# Side-chain replacements in a minibinder for ribosomal protein uL22

The target is bacterial large ribosomal subunit protein uL22.

Target sequence: MQATAILPSTRLSEQKGRLVANQIRGLKVAKAIELLTFSPKKGSAIILKLLETAIANAEHNEGADIDELHISEIMVDRGTYLKRLSTRAKGRGNRIMKPTCRILLTISD

Starting binder sequence: SESLEEALAELRDRAARMIEEQVRVSSPETARRLREEFRRRMDAAAREGTKRALLMAIIRNIIEIMEAAH

Modelled complex:
Amino acid sequence: MQATAILPSTRLSEQKGRLVANQIRGLKVAKAIELLTFSPKKGSAIILKLLETAIANAEHNEGADIDELHISEIMVDRGTYLKRLSTRAKGRGNRIMKPTCRILLTISD
Amino acid sequence: SESLEEALAELRDRAARMIEEQVRVSSPETARRLREEFRRRMDAAAREGTKRALLMAIIRNIIEIMEAAH
Repeated sequence: MQATAILPSTRLSEQKGRLVANQIRGLKVAKAIELLTFSPKKGSAIILKLLETAIANAEHNEGADIDELHISEIMVDRGTYLKRLSTRAKGRGNRIMKPTCRILLTISD
Repeated sequence: SESLEEALAELRDRAARMIEEQVRVSSPETARRLREEFRRRMDAAAREGTKRALLMAIIRNIIEIMEAAH
């Protein structure tokens, strides 16, 4: 049994996302939740929301026992950079390179 | 299964501490909203009466508090 949740693009650099992802990979779901709440980082809150979605998917689709689930996979990839298209080209460029990442989270028994 | 029960106890205590800390630094209106939503979710989970409902309510409360802190 497994359930996956995907965040296709979030305003968080892949480096910051990987720091949090590496902390929870392989943990039981209950332990991962505890750890994510321990650190008040933006990445922790984002990944906690994604984990909640995965848990809900597991319950809805499979009737899973949360006690038996663990983080079997978490992948953080570089996302597309947000580009700004401006109709006013001025001497001071407005750099809009905002890092994003894609996060895939799988829980399984 | 014992790991979930242990986690629930710790998460409940942590959520209670987090709400009190966040309320102290929030505007009166934000503090009132946070307390109302916290109570509402916990009451609904208590009515459902399962460990799963309690866990999901605690997670939602913690997420909202963390978002209010940013």

Every structure and outcome here is a prediction, with no experimental measurement behind it.

## p.Met66Leu

Q: Met66, in the binder's third helix, rests against target Ala45. Does p.Met66Leu improve on the starting design?

A: No, predicted binding takes a step backward, and no reliable pose emerges. Branched leucine may fit poorly where flexible methionine lies close to the target.

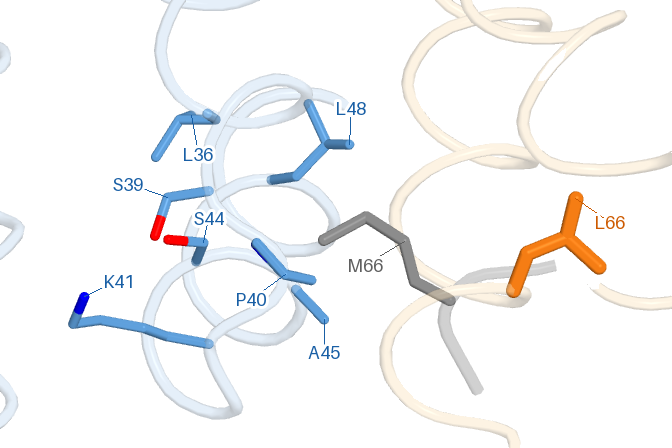
p.Met66Leu overlaid on the earlier pose near target Ser44 and Ala45, with the old side chain gray, the new one orange and target residues blue. Each close-up shows one of several predicted models, with close polar atoms joined by dashes; the description keeps to bonds found in a majority of the models.

## p.Arg14Pro and p.Ile62Glu

Q: The binder's first-helix Arg14 touches target Thr37 and Phe38 and hydrogen-bonds to the Thr37 backbone; its third-helix Ile62 also meets that threonine. Is a candidate with p.Arg14Pro and p.Ile62Glu better or worse?

A: Worse; predicted binding drops, and the binder's placement is uncertain. Proline could disrupt the helix and glutamate could bury a charge, but their effects cannot be separated.

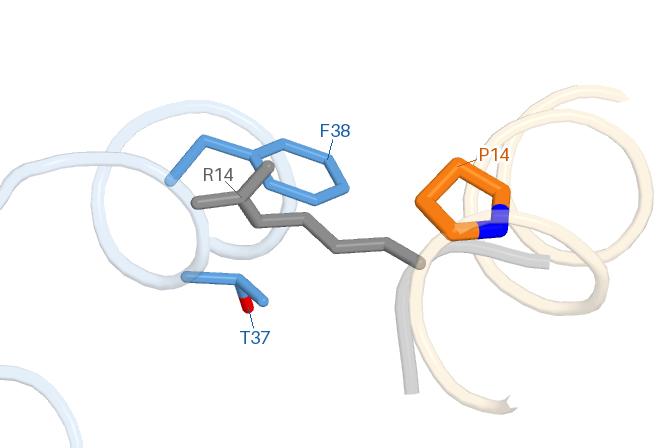
p.Arg14Pro beside target Thr37 and Phe38.

## p.Leu11Arg

Q: Leu11, in the binder's first helix, lies against target Ile33 and Glu34. What is the call on p.Leu11Arg: keep, cut or indifferent?

A: Cut; modelled binding worsens, with no dependable pose. Despite the nearby glutamate, a charged side chain probably suits the hydrophobic isoleucine poorly.

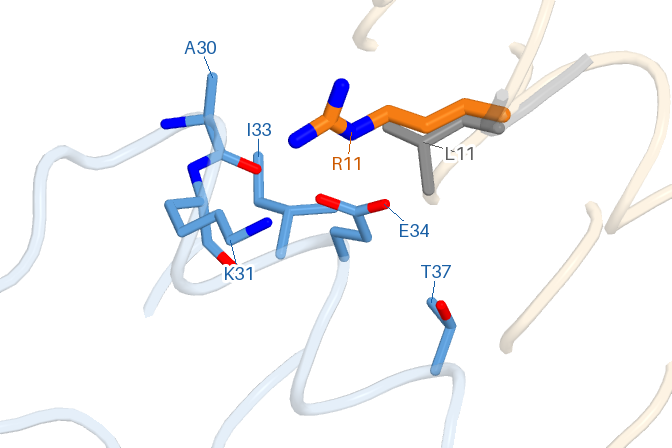
p.Leu11Arg overlaid on the earlier pose near target Ile33 and Glu34.

## p.Ala7Tyr

Q: Ala7, in the binder's first helix, touches target Ala30. Does p.Ala7Tyr retain, exceed or fall short of the starting design's predicted binding?

A: It falls short, and its contacts are unresolved. There may be too little room for an aromatic ring.

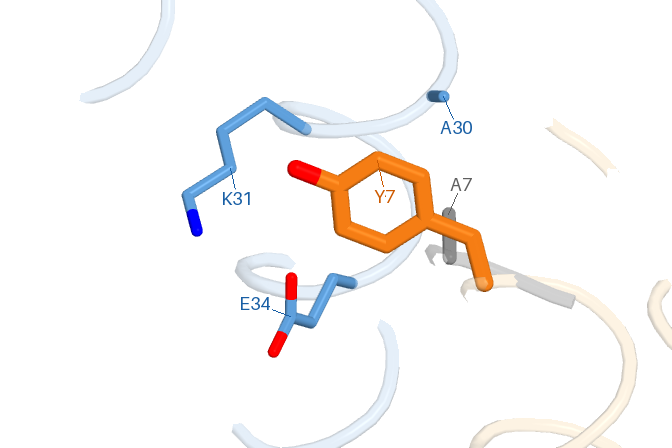
p.Ala7Tyr beside target Ala30, Lys31 and Glu34.

## p.Leu4Arg

Q: Leu4, early in the binder's first helix, leans on target Asp67. Is p.Leu4Arg an improvement or a regression?

A: A predicted regression, without a trustworthy pose. Any attraction to the aspartate apparently fails to make up for leucine's packing.

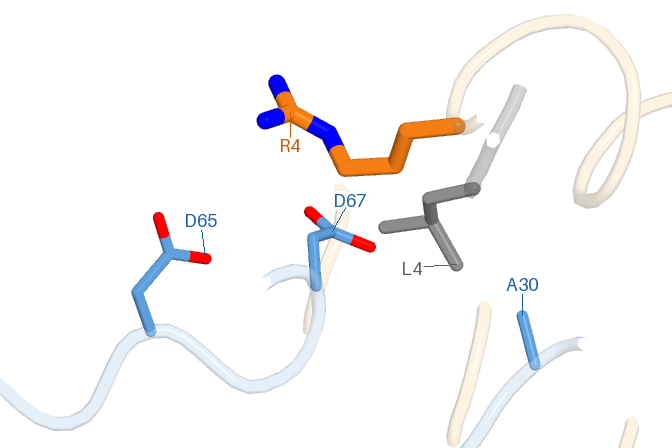
p.Leu4Arg beside target Ala30, Asp65 and Asp67.

## p.Ile62Thr

Q: Binder Ile62 sits against target Thr37. Is p.Ile62Thr an improvement?

A: No, computed binding slips, and the complex is poorly defined. Smaller, more polar threonine probably covers this spot less well.

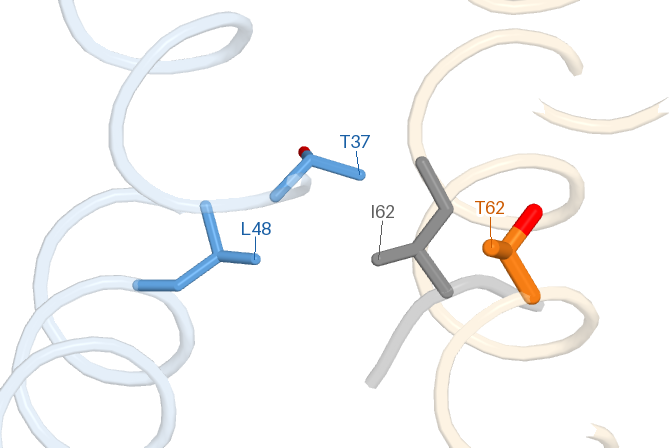
p.Ile62Thr beside target Thr37 and Leu48.

## p.Ile63Thr

Q: Ile63, in the binder's third helix, contacts target Leu48 and Lys49. Should someone ordering p.Ile63Thr expect better or worse binding?

A: Worse; predicted binding drops, with no clear pose. The leucine and the lysine's carbon chain likely favor a larger nonpolar partner.

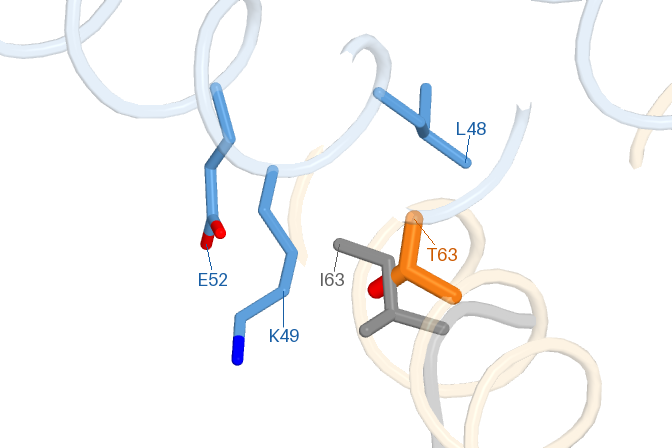
p.Ile63Thr overlaid on the earlier pose near target Leu48, Lys49 and Glu52.

## p.Leu11Thr

Q: Binder Leu11 covers target Ile33 and Glu34. For p.Leu11Thr, is it keep, cut or indifferent?

A: Cut; computed binding worsens, and the docking is uncertain. Like arginine, threonine probably cannot reproduce leucine's hydrophobic fit.

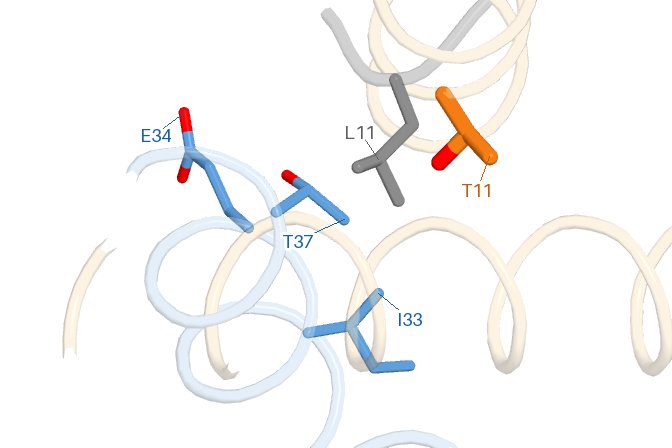
p.Leu11Thr overlaid on the earlier pose near target Ile33, Glu34 and Thr37.

## p.Ile63Leu

Q: Binder Ile63 meets target Leu48 and Lys49. Does p.Ile63Leu retain, exceed or fall short of the starting design's predicted binding?

A: It retains it. Leucine keeps both contacts and reaches target Glu52, while binder Glu67 loses its salt bridge to target Lys49, perhaps an even trade. The starting sequence remains the best design so far.

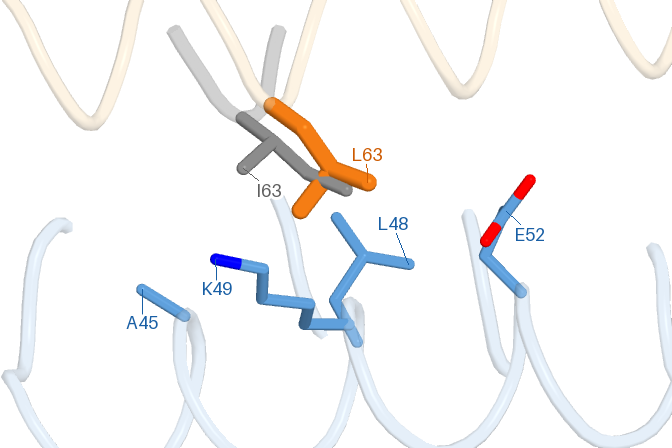
p.Ile63Leu beside target Leu48, Lys49 and Glu52.

## p.His70Gln

Q: His70, the binder's last residue, hydrogen-bonds to the backbone of target Pro40. Is p.His70Gln an improvement or a regression?

A: A predicted improvement, and it is carried forward. Glutamine has no lasting target contact, and binder Ala7 loses touch with target Ala30, so the contacts do not explain the gain.

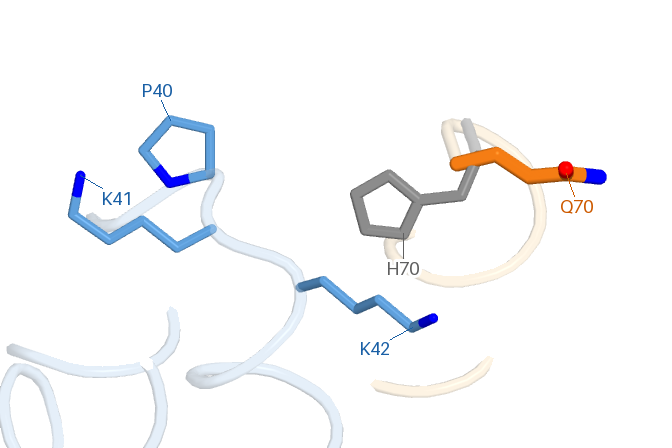
p.His70Gln near target Pro40, Lys41 and Lys42.

## p.Glu37Ser

Q: Glu37, in the binder's second helix, has no consistent partner on the target. Does p.Glu37Ser improve on the best design so far?

A: Yes, modelled binding improves, and the replacement stays. Serine finds no partner either, so any effect is presumably indirect, perhaps through overall charge.

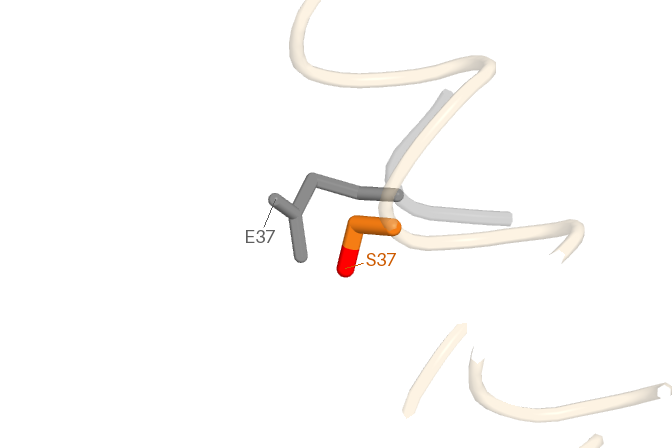
p.Glu37Ser, with no target residue close enough to draw.

## p.Ser1His

Q: Ser1, at the binder's tip, only grazes target Asp67. Would a candidate with p.Ser1His be a better or worse one to order?

A: Neither; predicted binding is about the same, so serine stays. Histidine makes no persistent contact, suggesting that this end contributes little.

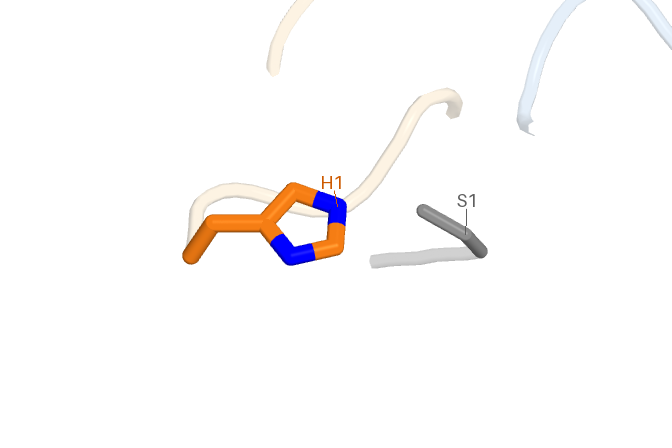
p.Ser1His, with the old binder overlaid on the new pose and no target residue near enough to draw.

## p.Ile62Leu

Q: Binder Ile62 presses on target Thr37. What is the call on its isomer, p.Ile62Leu: keep, cut or indifferent?

A: Keep; predicted binding improves greatly. Leucine still meets target Thr37, now joined by binder Met18. Binder Leu4 gains target Ile66, while binder Leu55 loses target Ile33. Leucine branches farther from the backbone than isoleucine or threonine, which may favor the helix and let the surfaces settle together.

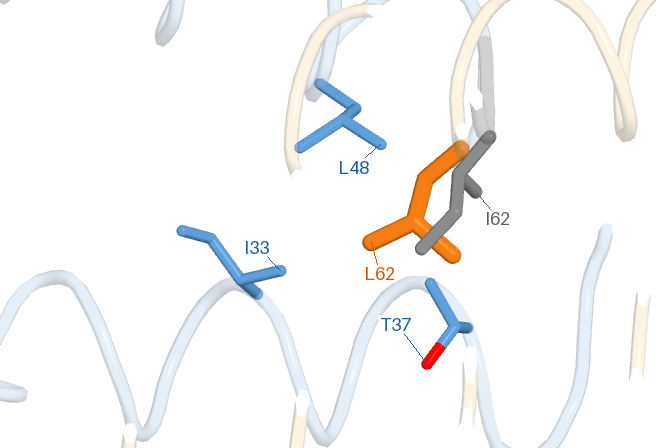
p.Ile62Leu beside target Ile33, Thr37 and Leu48.

## p.Ile63Lys

Q: Binder Ile63 now touches target Leu48, Lys49 and Glu52. Does p.Ile63Lys match, exceed or fall short of the best design so far?

A: It falls far short in predicted binding, with no credible pose. A positive charge beside the target's leucine and lysine probably costs more than the glutamate can repay. Together with the threonine and leucine results, this suggests a hydrophobic site.

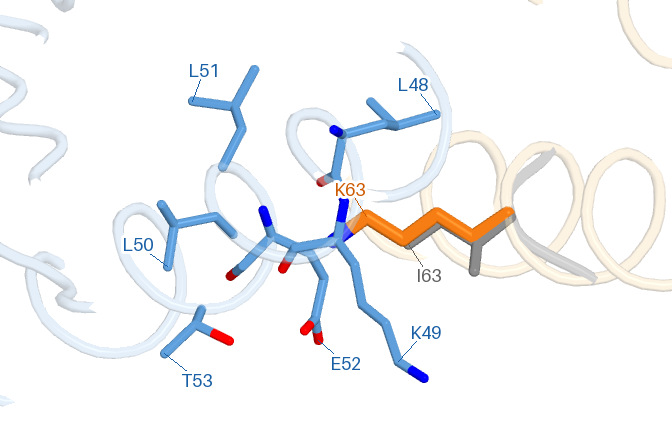
p.Ile63Lys overlaid on the earlier pose near target Leu48, Lys49 and Glu52.

## p.Glu10Arg and p.Arg52Tyr

Q: The binder's first-helix Glu10 lies near the like charge of target Glu34. Its third-helix Arg52 touches target Glu59 and Ile66, forming a salt bridge with the former. Are p.Glu10Arg and p.Arg52Tyr together an improvement or a regression?

A: A predicted improvement, and both are carried forward. Arg10 forms a salt bridge with target Glu34, while Tyr52 keeps both packing partners without the old bridge. Turning repulsion into attraction plausibly helps, as might the ring's broad surface, but neither replacement is tested alone.

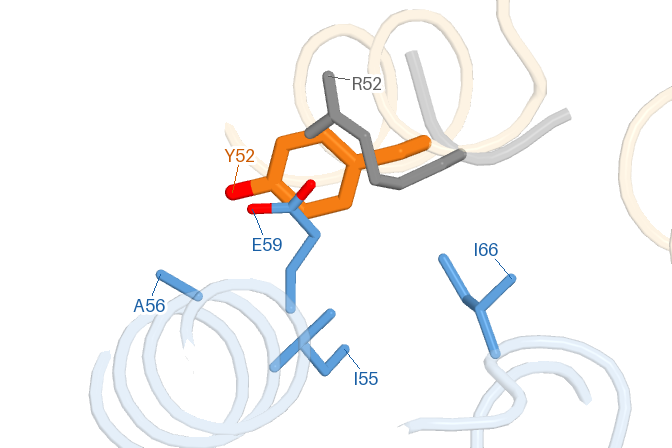
p.Arg52Tyr beside target Ile55, Ala56, Glu59 and Ile66.

## p.Arg14Glu

Q: Binder Arg14 now hydrogen-bonds to the backbone and side chain of target Thr37 and rests on target Phe38. Is p.Arg14Glu an improvement?

A: No, computed binding is on par, so arginine stays. Glutamate gives up those contacts and sits near the like charge of target Glu34, leaving the tolerance unexplained. The earlier drop with p.Arg14Pro and p.Ile62Glu may therefore owe little to losing arginine.

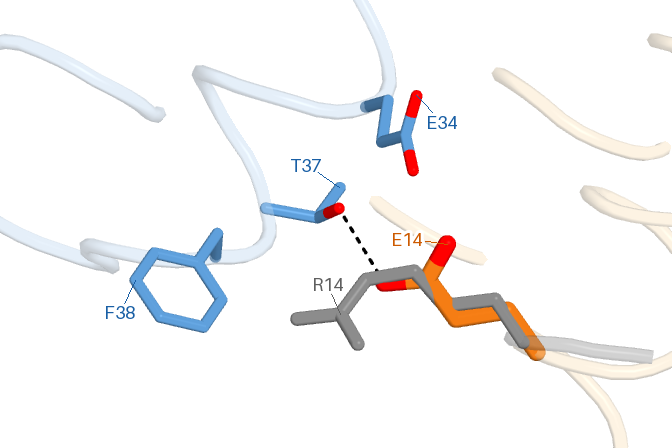
p.Arg14Glu near target Glu34, Thr37 and Phe38.

## p.Leu11Trp

Q: Binder Leu11 now nestles among target Ala30, Ile33 and Glu34. Is p.Leu11Trp expected to bind better or worse than the best design so far?

A: Worse; predicted binding drops, so leucine stays. Tryptophan keeps target Ala30 and Ile33 but loses Glu34, which now has the like charge of binder Glu2 nearby. Target Thr37 loses a hydrogen bond from binder Arg14 and its contact with binder Met18, and binder Ile63 parts from target Glu52. The bulky ring probably shifts the binder out of place.

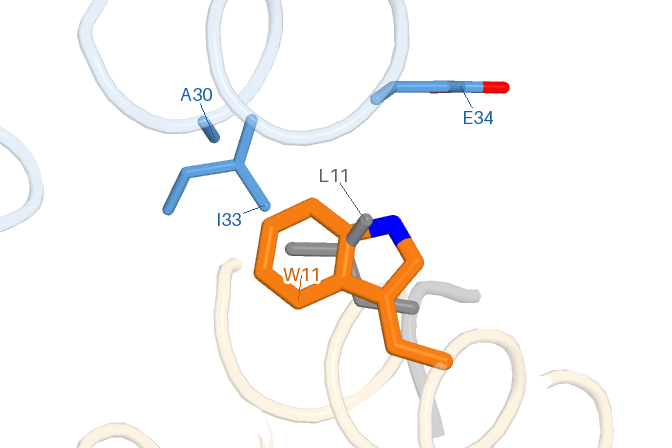
p.Leu11Trp beside target Ala30, Ile33 and Glu34.

## What this target wants from a binder

The best design overall combines p.Glu10Arg, p.Glu37Ser, p.Arg52Tyr, p.Ile62Leu and p.His70Gln. Its predicted binding is far better than that of the start, and its interface is confidently modelled.

Final binder sequence: SESLEEALARLRDRAARMIEEQVRVSSPETARRLRESFRRRMDAAAREGTKYALLMAIIRNLIEIMEAAQ

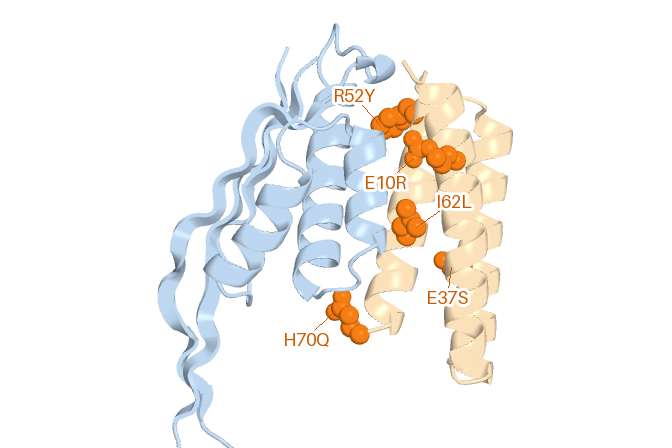
The final complex, with the target pale blue, the binder pale orange and side chains that differ from the start as orange spheres.

The predictions favor a closely fitted hydrophobic face on the binder's first and third helices: Leu11 against target Ile33, Leu62 against target Thr37, and isoleucine or leucine at 63 against target Leu48. Binder Leu4, small Ala7 and flexible Met66 each outperform the one alternative tried. Binder Met18, Leu55, Met56 and Ile59 add packing but are untested.

Around that face, the favored model pairs opposite charges: binder Arg10, Lys51, Arg60 and Glu67 with target Glu34, Asp67, Glu52 and Lys49, respectively. Binder position 14 tolerates either charge, and Ser37 and Gln70 are preferred for reasons the contacts leave open.

The predictions disfavor polar or charged side chains at binder positions 4, 11, 62 and 63, even where an opposite charge lies nearby, and large rings at 7 and 11.